Client: How does a binder grip a site that pairs an exposed strand edge, which needs backbone hydrogen bonds, with greasy patches bordered by charges? My target is bacterial 3-dehydroquinate dehydratase.

Target sequence: MKILILNGPNLNLIAQRDKSNYGGKDFNIILEELKKEFQDVIFSYFQSNSEGELIDKIHEASKIYDGLIINPGGYAHTSVAIKDALEICKIPKIEVHLSNLAQREDFRQNLLTASSCDGYISGLKDLGYYLAVIAVKRLNSERSYT

Starting 66-residue minibinder: MEKEKIIEYEDKDGKPAKLKFIFYTLKNAKDKKTPVVTIKPESDNLPQDVIERILDYILKFFKENR

Computed backbone of the complex, before any changes:
């Protein structure tokens, strides 16, 4: 099973957003932990601050991967273009957000890209990615015998 | 359609804590539902048994609301 993890703007700097002067958990560490836990999954990772690059990767994902895990950053609330790309993409899609890093109660009422996904998880930092992998695997299991 | 659930736990340091789930659905472009789960733990120091309980609630909600 091949899963793409796609991180949007500023998510290459997760540790700096949480910590002032010492190493927090860089996403490379999170990704290595996912690979260790899910040895039956082949992970690919892409991060971009560019809406267009994220859209292009979403278009490619439906041809290459069995599932998509996306954290679109701030685009989650603003990007109709990413929403439309996710809608076109027919593989299982779980959106993840690190909401305990952002104290934005109103964003849950403005989940624009999530409405084109199969599920949304927020509030658990790196654990949200672990749970999203399990959700994608469940969705693939359901689709594989149709 | 919004549901709240609170579970109580001891964190890895033995401190009592609560975590709140907020569950709801979004209508997507094809009239399907998107299950949304937001989780607010008081302590991020989550023991493995609590992580497994969180997982069970999320997966059950996703299965029931797709």
């Amino acid at each position: 099973m091949k899963i793409l993890i796609l991180n949007g703007p500023n998510l290459n700097l997760i540790a700096q957003r949480d910590k002032s002067n010492y190493g927090g958990k860089d996403f490379n560490i999170i990704l290595e932990e996912l690979k260790k836990e899910f040895q039956d999954v082949i992970f690919s990772y892409f991060q971009s601050n560019s809406e267009g690059e994220l859209i292009d990767k979403i278009h490619e994902a439906s041809k290459i991967y069995d599932g998509l895990i996306i954290n679109p950053g701030g685009y989650a609330h603003t990007s109709v273009a990413i929403k439309d790309a996710l809608e076109i993409c027919k593989i299982p899609k779980i959106e993840v957000h690190l909401s305990n890093l952002a104290q934005r109660e109103d964003f849950r009422q403005n989940l624009l890209t999530a409405s084109s996904c199969d599920g949304y998880i927020s509030g658990l930092k790196d654990l949200g990615y672990y749970l999203a992998v399990i959700a994608v695997k469940r969705l693939n299991s359901e689709r594989s015998y149709t | 359609m919004e549901k709240e659930k609170i579970i109580e736990y001891e964190d890895k340091d033995g401190k009592p804590a609560k975590l709140k789930f907020i569950f709801y659905t979004l209508k997507n472009a094809k009239d399907k539902k998107t299950p949304v789960v937001t989780i607010k733990p008081e302590s991020d120091n989550l023991p493995q048994d609590v992580i497994e309980r969180i997982l069970d609630y999320i997966l059950k909600f996703f299965k029931e609301n797709r």

Consultant: All structures and binding effects here are predicted by computation, not measured. The binder's third strand pairs with target Tyr120 and Ser122. Its second strand covers target Leu111, while its helix lies against target Ile121, Leu131 and Ala135. Each variant is compared with the baseline, the best design so far.

Client: Is predicted binding stronger or weaker with p.Pro35Leu and p.Leu55Gly?

Consultant: Weaker. Binder Leu35 trades proline's packing for an extra backbone hydrogen bond, to target Asp118. In the helix, Gly55 gives up most contact with target Leu131 and Ile134. Glycine may also destabilize the helix, but neither replacement is tested alone.

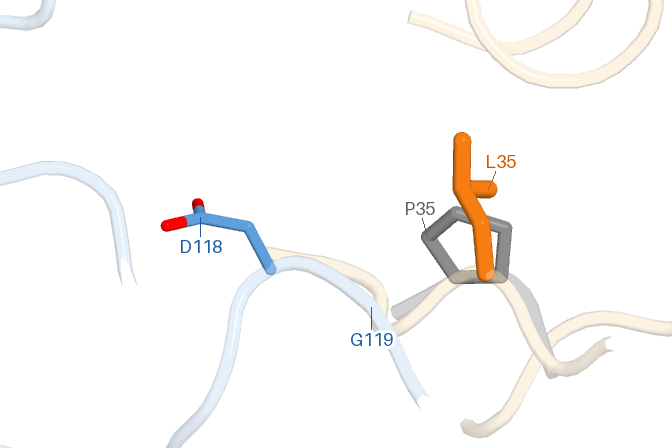
Replacement p.Pro35Leu near target Asp118 and Gly119, with the old side chain gray, the new orange and the target blue. In every panel, a dashed line is a polar contact in that particular model; the discussion ignores those that don't recur across predictions.

Client: Are p.Leu26Met and p.Ile39Met likely to make the binder stickier?

Consultant: No, it is predicted to be less sticky. On the second strand, Met26 keeps target Leu111 but loses Ala114 and Ser115. Binder Met39 preserves isoleucine's contacts, so a poorer fit at 26 is the more visible suspect.

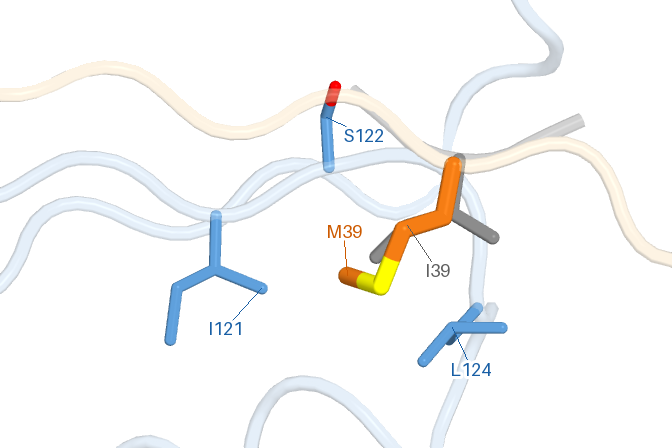
Replacement p.Ile39Met beside target Ile121, Ser122 and Leu124.

Client: Is the binder improved by p.Asp44Asn, p.Leu46Val and p.Phe62Tyr?

Consultant: It appears not; predicted binding worsens greatly, and no reliable complex emerges. In the baseline, binder Asp44 forms a salt bridge with target Lys125, Leu46 hardly participates, and Phe62 nestles against target Ile94, Gly119, Ile121 and Ala135. Losing the charge or burying a hydroxyl could be costly.

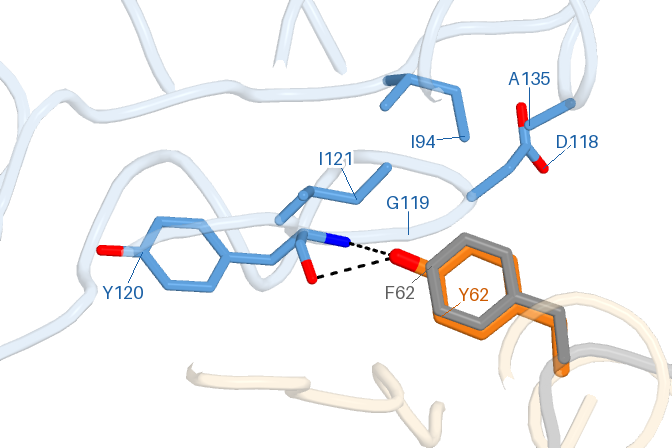
Replacement p.Phe62Tyr among target Ile94, Gly119, Ile121 and Ala135.

Client: Tell me whether p.Leu59Glu with p.Phe62Trp gains or loses affinity.

Consultant: It loses much of its predicted affinity. In the helix, Glu59 exchanges nonpolar contact with target Ile134 and Ala135 for a salt bridge to Arg138. Binder Trp62 keeps phenylalanine's partners, but Ile58 leaves target Ile121, perhaps displaced by the larger ring.

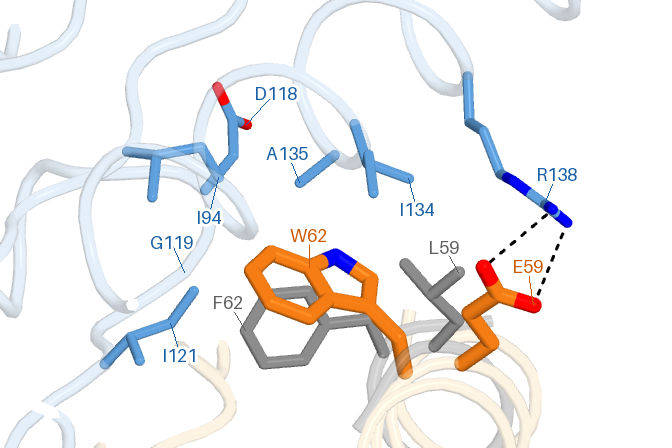
Replacements p.Leu59Glu and p.Phe62Trp near target Ile121, Ile134, Ala135 and Arg138.

Client: Pick the word for binding with p.Asn28Asp and p.Ile58Leu: stronger or weaker?

Consultant: Weaker, by prediction. Binder Leu58 retains target Ile121 and adds Leu131, but Asp28 on the second strand brings a negative charge near target Glu87. Repulsion may outweigh the added packing.

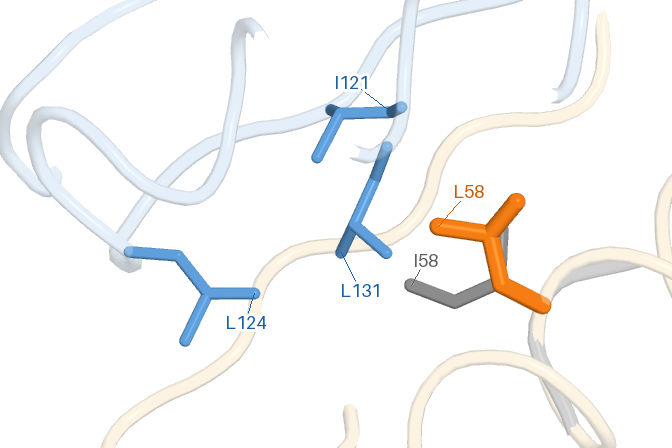
Replacement p.Ile58Leu beside target Ile121, Leu124 and Leu131.

Client: Should p.Val37Ile and p.Pro41Leu make it stickier?

Consultant: No, expect it to be less sticky. Both third-strand positions keep their contacts, while distant binder Arg66 loses its salt bridge to target Glu142. The local contacts don't explain the decline.

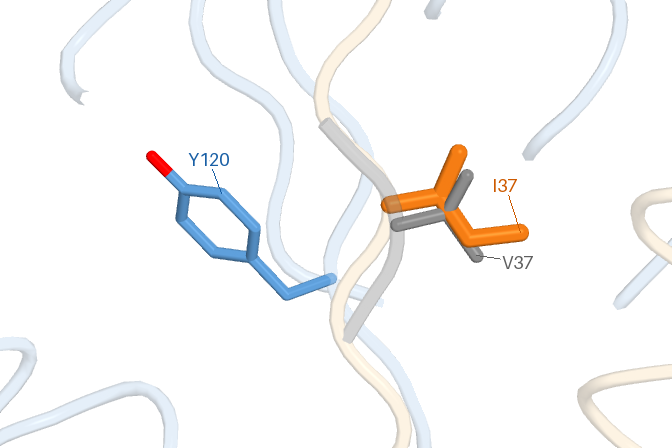
Replacement p.Val37Ile beside target Tyr120.

Client: Do p.Lys30Arg, p.Pro41Leu and p.Leu55Lys improve the binder?

Consultant: Apparently not; modelled binding is far worse, with no dependable placement. In the baseline, binder Lys30 has no steady partner and Pro41 touches target Leu124. Binder Lys55 would put a charge beside nonpolar target Leu131 and Ile134, one plausible cause.

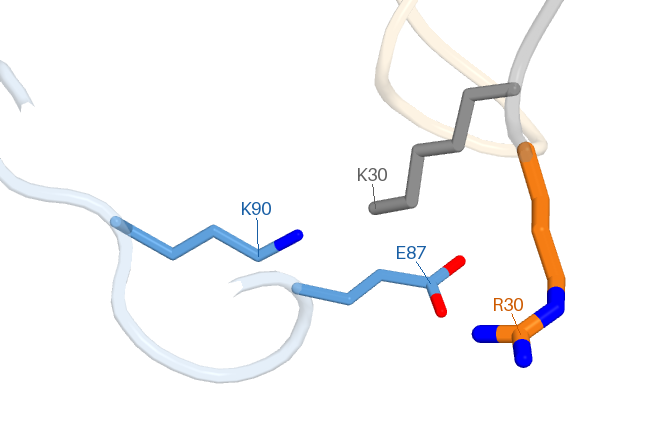
Replacement p.Lys30Arg near target Glu87 and Lys90.

Client: Does the variant with p.Glu2Thr and p.Asp44Tyr gain or lose affinity?

Consultant: It gains predicted affinity and becomes the baseline. The binder's loop residue Tyr44 surrenders the salt bridge, but lies against target Leu124 and Lys125 and hydrogen-bonds to the Gly123 backbone. Binder Thr2 makes no lasting contact, so tyrosine's ring and hydroxyl seem the likelier contributors, though the replacements come together.

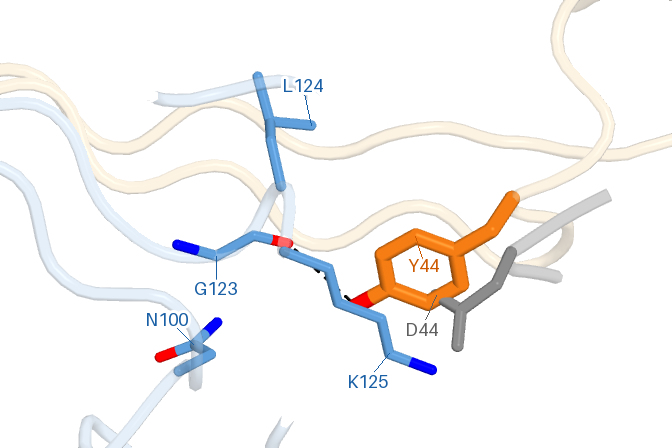
Replacement p.Asp44Tyr near target Gly123, Leu124 and Lys125.

Client: Stronger or weaker with p.Lys40Gly and p.Arg66Leu?

Consultant: Far weaker in the prediction, which leaves the binder's position uncertain. Binder Lys40 only grazes the target, but glycine could loosen the pairing strand. The terminal Arg66 rests on target Leu139 in the baseline, so its loss may also matter.

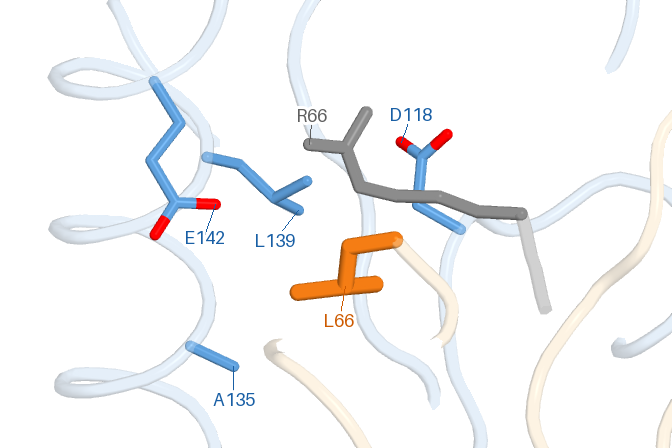
Replacement p.Arg66Leu near target Leu139 and Glu142.

Client: Is the binder likely to be stickier with p.Leu26Trp and p.Ile39Glu?

Consultant: No, it is computed to be much less sticky, without a trustworthy bound structure. Tryptophan may overfill leucine's place against target Leu111, Ala114 and Ser115, while glutamate would bring a charge against greasy target Leu124.

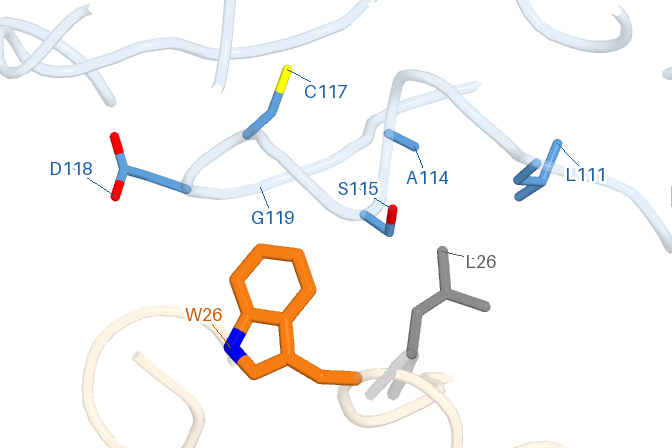
Replacement p.Leu26Trp, overlaid on the earlier design's pose, near target Leu111, Ala114 and Ser115.

Client: Are p.Tyr44Ile and p.Phe62Trp an improvement?

Consultant: It appears not; predicted binding falls sharply. Binder Ile44 touches target Tyr22 but abandons Gly123, Leu124 and Lys125. As in the earlier Trp62 variant, binder Ile58 loses target Ile121, again suggesting crowding.

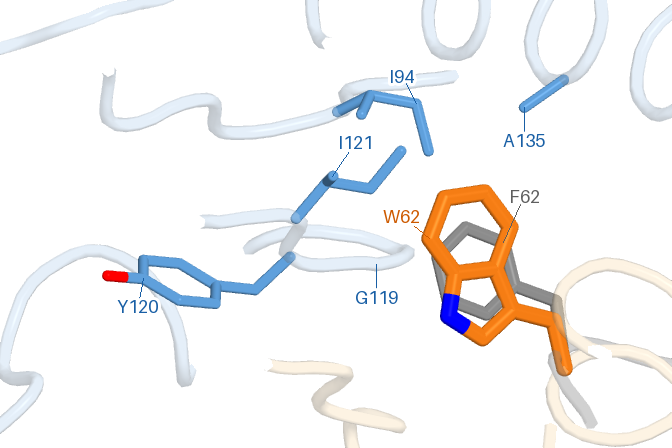
Replacement p.Phe62Trp among target Ile94, Gly119, Ile121 and Ala135.

Client: Tell me whether affinity rises or falls with p.Pro41Asn and p.Tyr44His.

Consultant: Computed affinity falls steeply. Binder His44 touches and hydrogen-bonds to target Lys125, but the bond to Gly123 disappears, and neither new residue covers target Leu124. That patch seems to prefer more nonpolar cover.

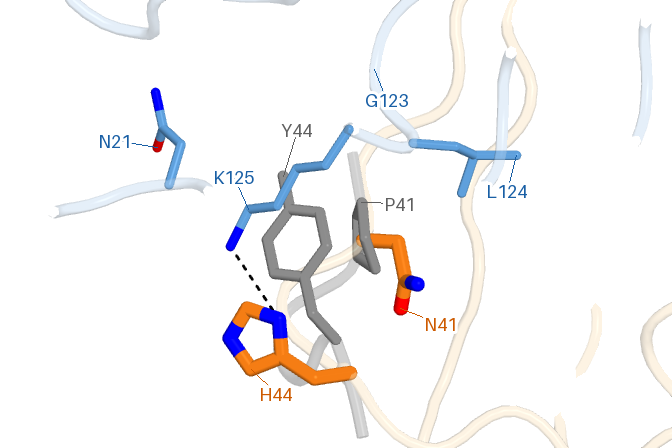
Replacements p.Pro41Asn and p.Tyr44His near target Gly123, Leu124 and Lys125.

Client: Which describes binding with p.Leu26Ala and p.Val37Gln, stronger or weaker?

Consultant: Much weaker, as modelled, and no convincing complex forms. Alanine probably cannot fill leucine's place by target Leu111. Binder Val37 pairs with the backbone of target Tyr120 and Ser122, and glutamine may support that strand less well.

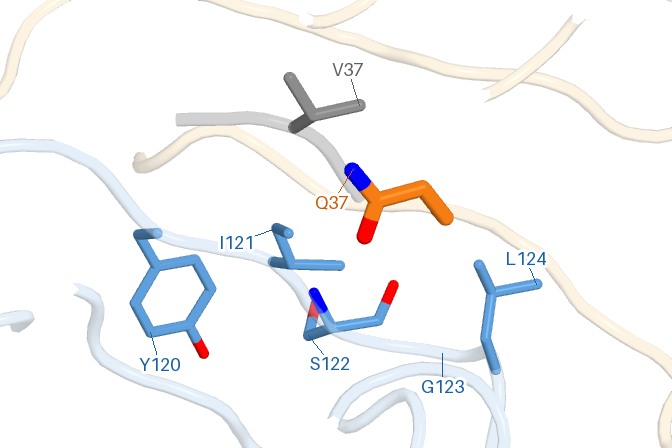
Replacement p.Val37Gln, overlaid on the earlier design's pose, near target Tyr120, Ile121 and Ser122.

Client: Would p.Thr2Glu, p.Lys27Ile and p.Leu55Ala make it stickier?

Consultant: Yes, it is predicted to be stickier, and all three enter the baseline. The restored binder Glu2 touches target Phe107, Ile27 has no steady partner, and Ala55 only brushes target Leu131 and Ile134. Elsewhere, binder Lys32 gains bonds to target Cys117 and Asp118, and binder Ile51 reaches target Tyr130, although the binder loses contacts with target Ala114 and Ser115. The interface may be resettling; no single replacement earns the credit.

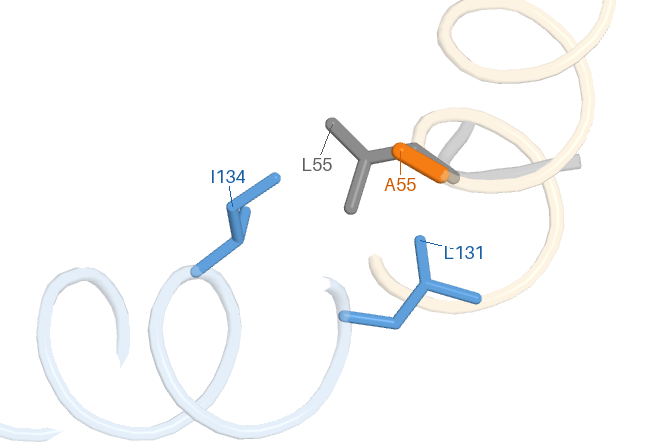
Replacement p.Leu55Ala beside target Leu131 and Ile134.

Client: Is this binder improved by p.Tyr24Phe and p.Val36Ala?

Consultant: It appears so in the predictions, and both are kept. On the second strand, Phe24 retains target Phe107 and adds Leu111 and Tyr120. Neighboring binder Ala36 releases target Leu111 but keeps Tyr120, and binder Val37 gains target Ile121. The smaller alanine may make room for the ring.

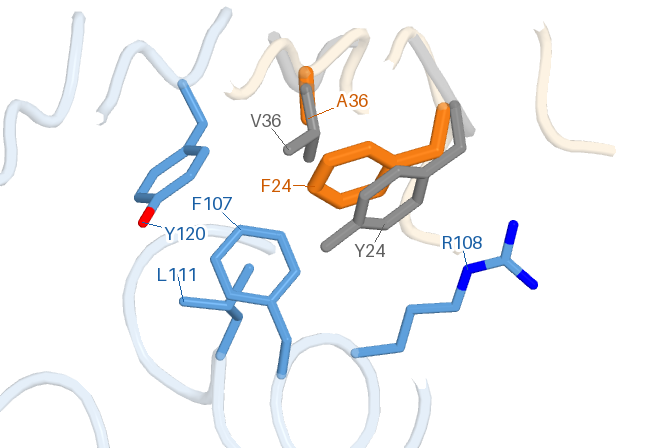
Replacements p.Tyr24Phe and p.Val36Ala near target Phe107, Leu111 and Tyr120.

Client: Is affinity gained or lost with p.Thr34Met, p.Ile39Leu and p.Arg66Val?

Consultant: A large loss is predicted. Binder Met34 packs more widely but forfeits threonine's hydrogen bonds to the backbone of target Ser115 and Cys117. Binder Val66 loses target Leu139 and the Glu142 salt bridge, while binder Leu39 keeps its contacts. Extra packing apparently cannot repay the missing polar bonds.

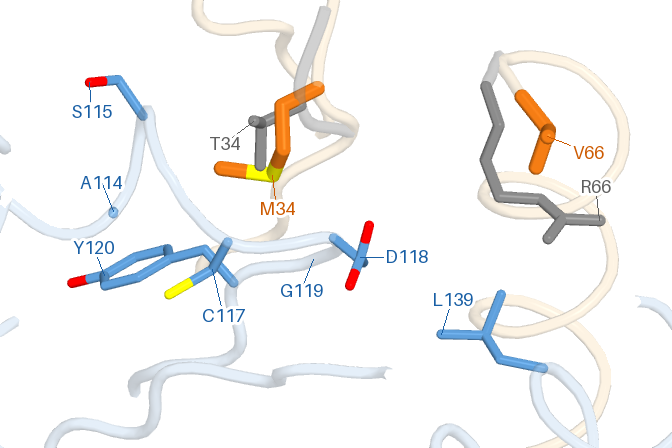
Replacements p.Thr34Met and p.Arg66Val near target Ser115, Cys117 and Leu139.

Client: Which design comes out best overall?

Consultant: It carries p.Tyr24Phe, p.Lys27Ile, p.Val36Ala, p.Asp44Tyr and p.Leu55Ala. Its predicted binding is far better than the starting design's, and its interface is confidently modelled.

Final sequence: MEKEKIIEYEDKDGKPAKLKFIFFTLINAKDKKTPAVTIKPESYNLPQDVIERIADYILKFFKENR

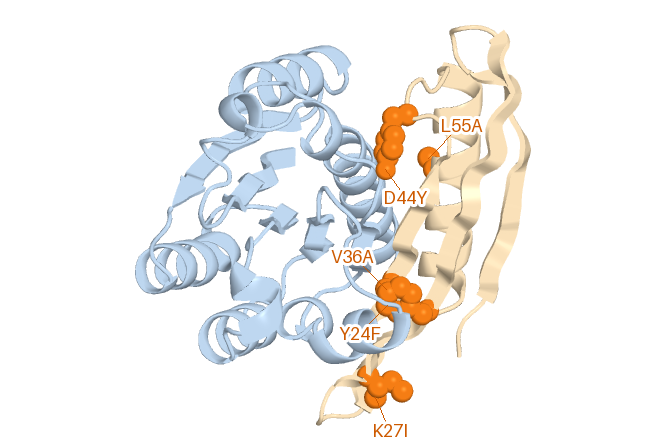
The final complex, with the target pale blue, the binder pale orange and side chains that differ from the start as orange spheres.

Client: So what does this target want from a binder?

Consultant: The predictions favor a strand whose Pro35, Val37 and Ile39 pair with target Tyr120 and Ser122, flanked by hydroxyls on binder Thr34 and Tyr44 that reach the target's backbone. Around it they favor closely fitted nonpolar binder residues: Phe24 with a small Ala36, Leu26 by target Leu111, Pro41 on target Leu124, and Leu59 and Phe62 along the helix. Binder position 55 can be as small as alanine, and Arg66 offers a positive charge to target Glu142.

Because the replacements come in groups, the cautions are inferences. The predictions disfavor charges against greasy patches, an acid near target Glu87, glycine within the binder's strand or helix, and anything bulkier than phenylalanine at binder position 62.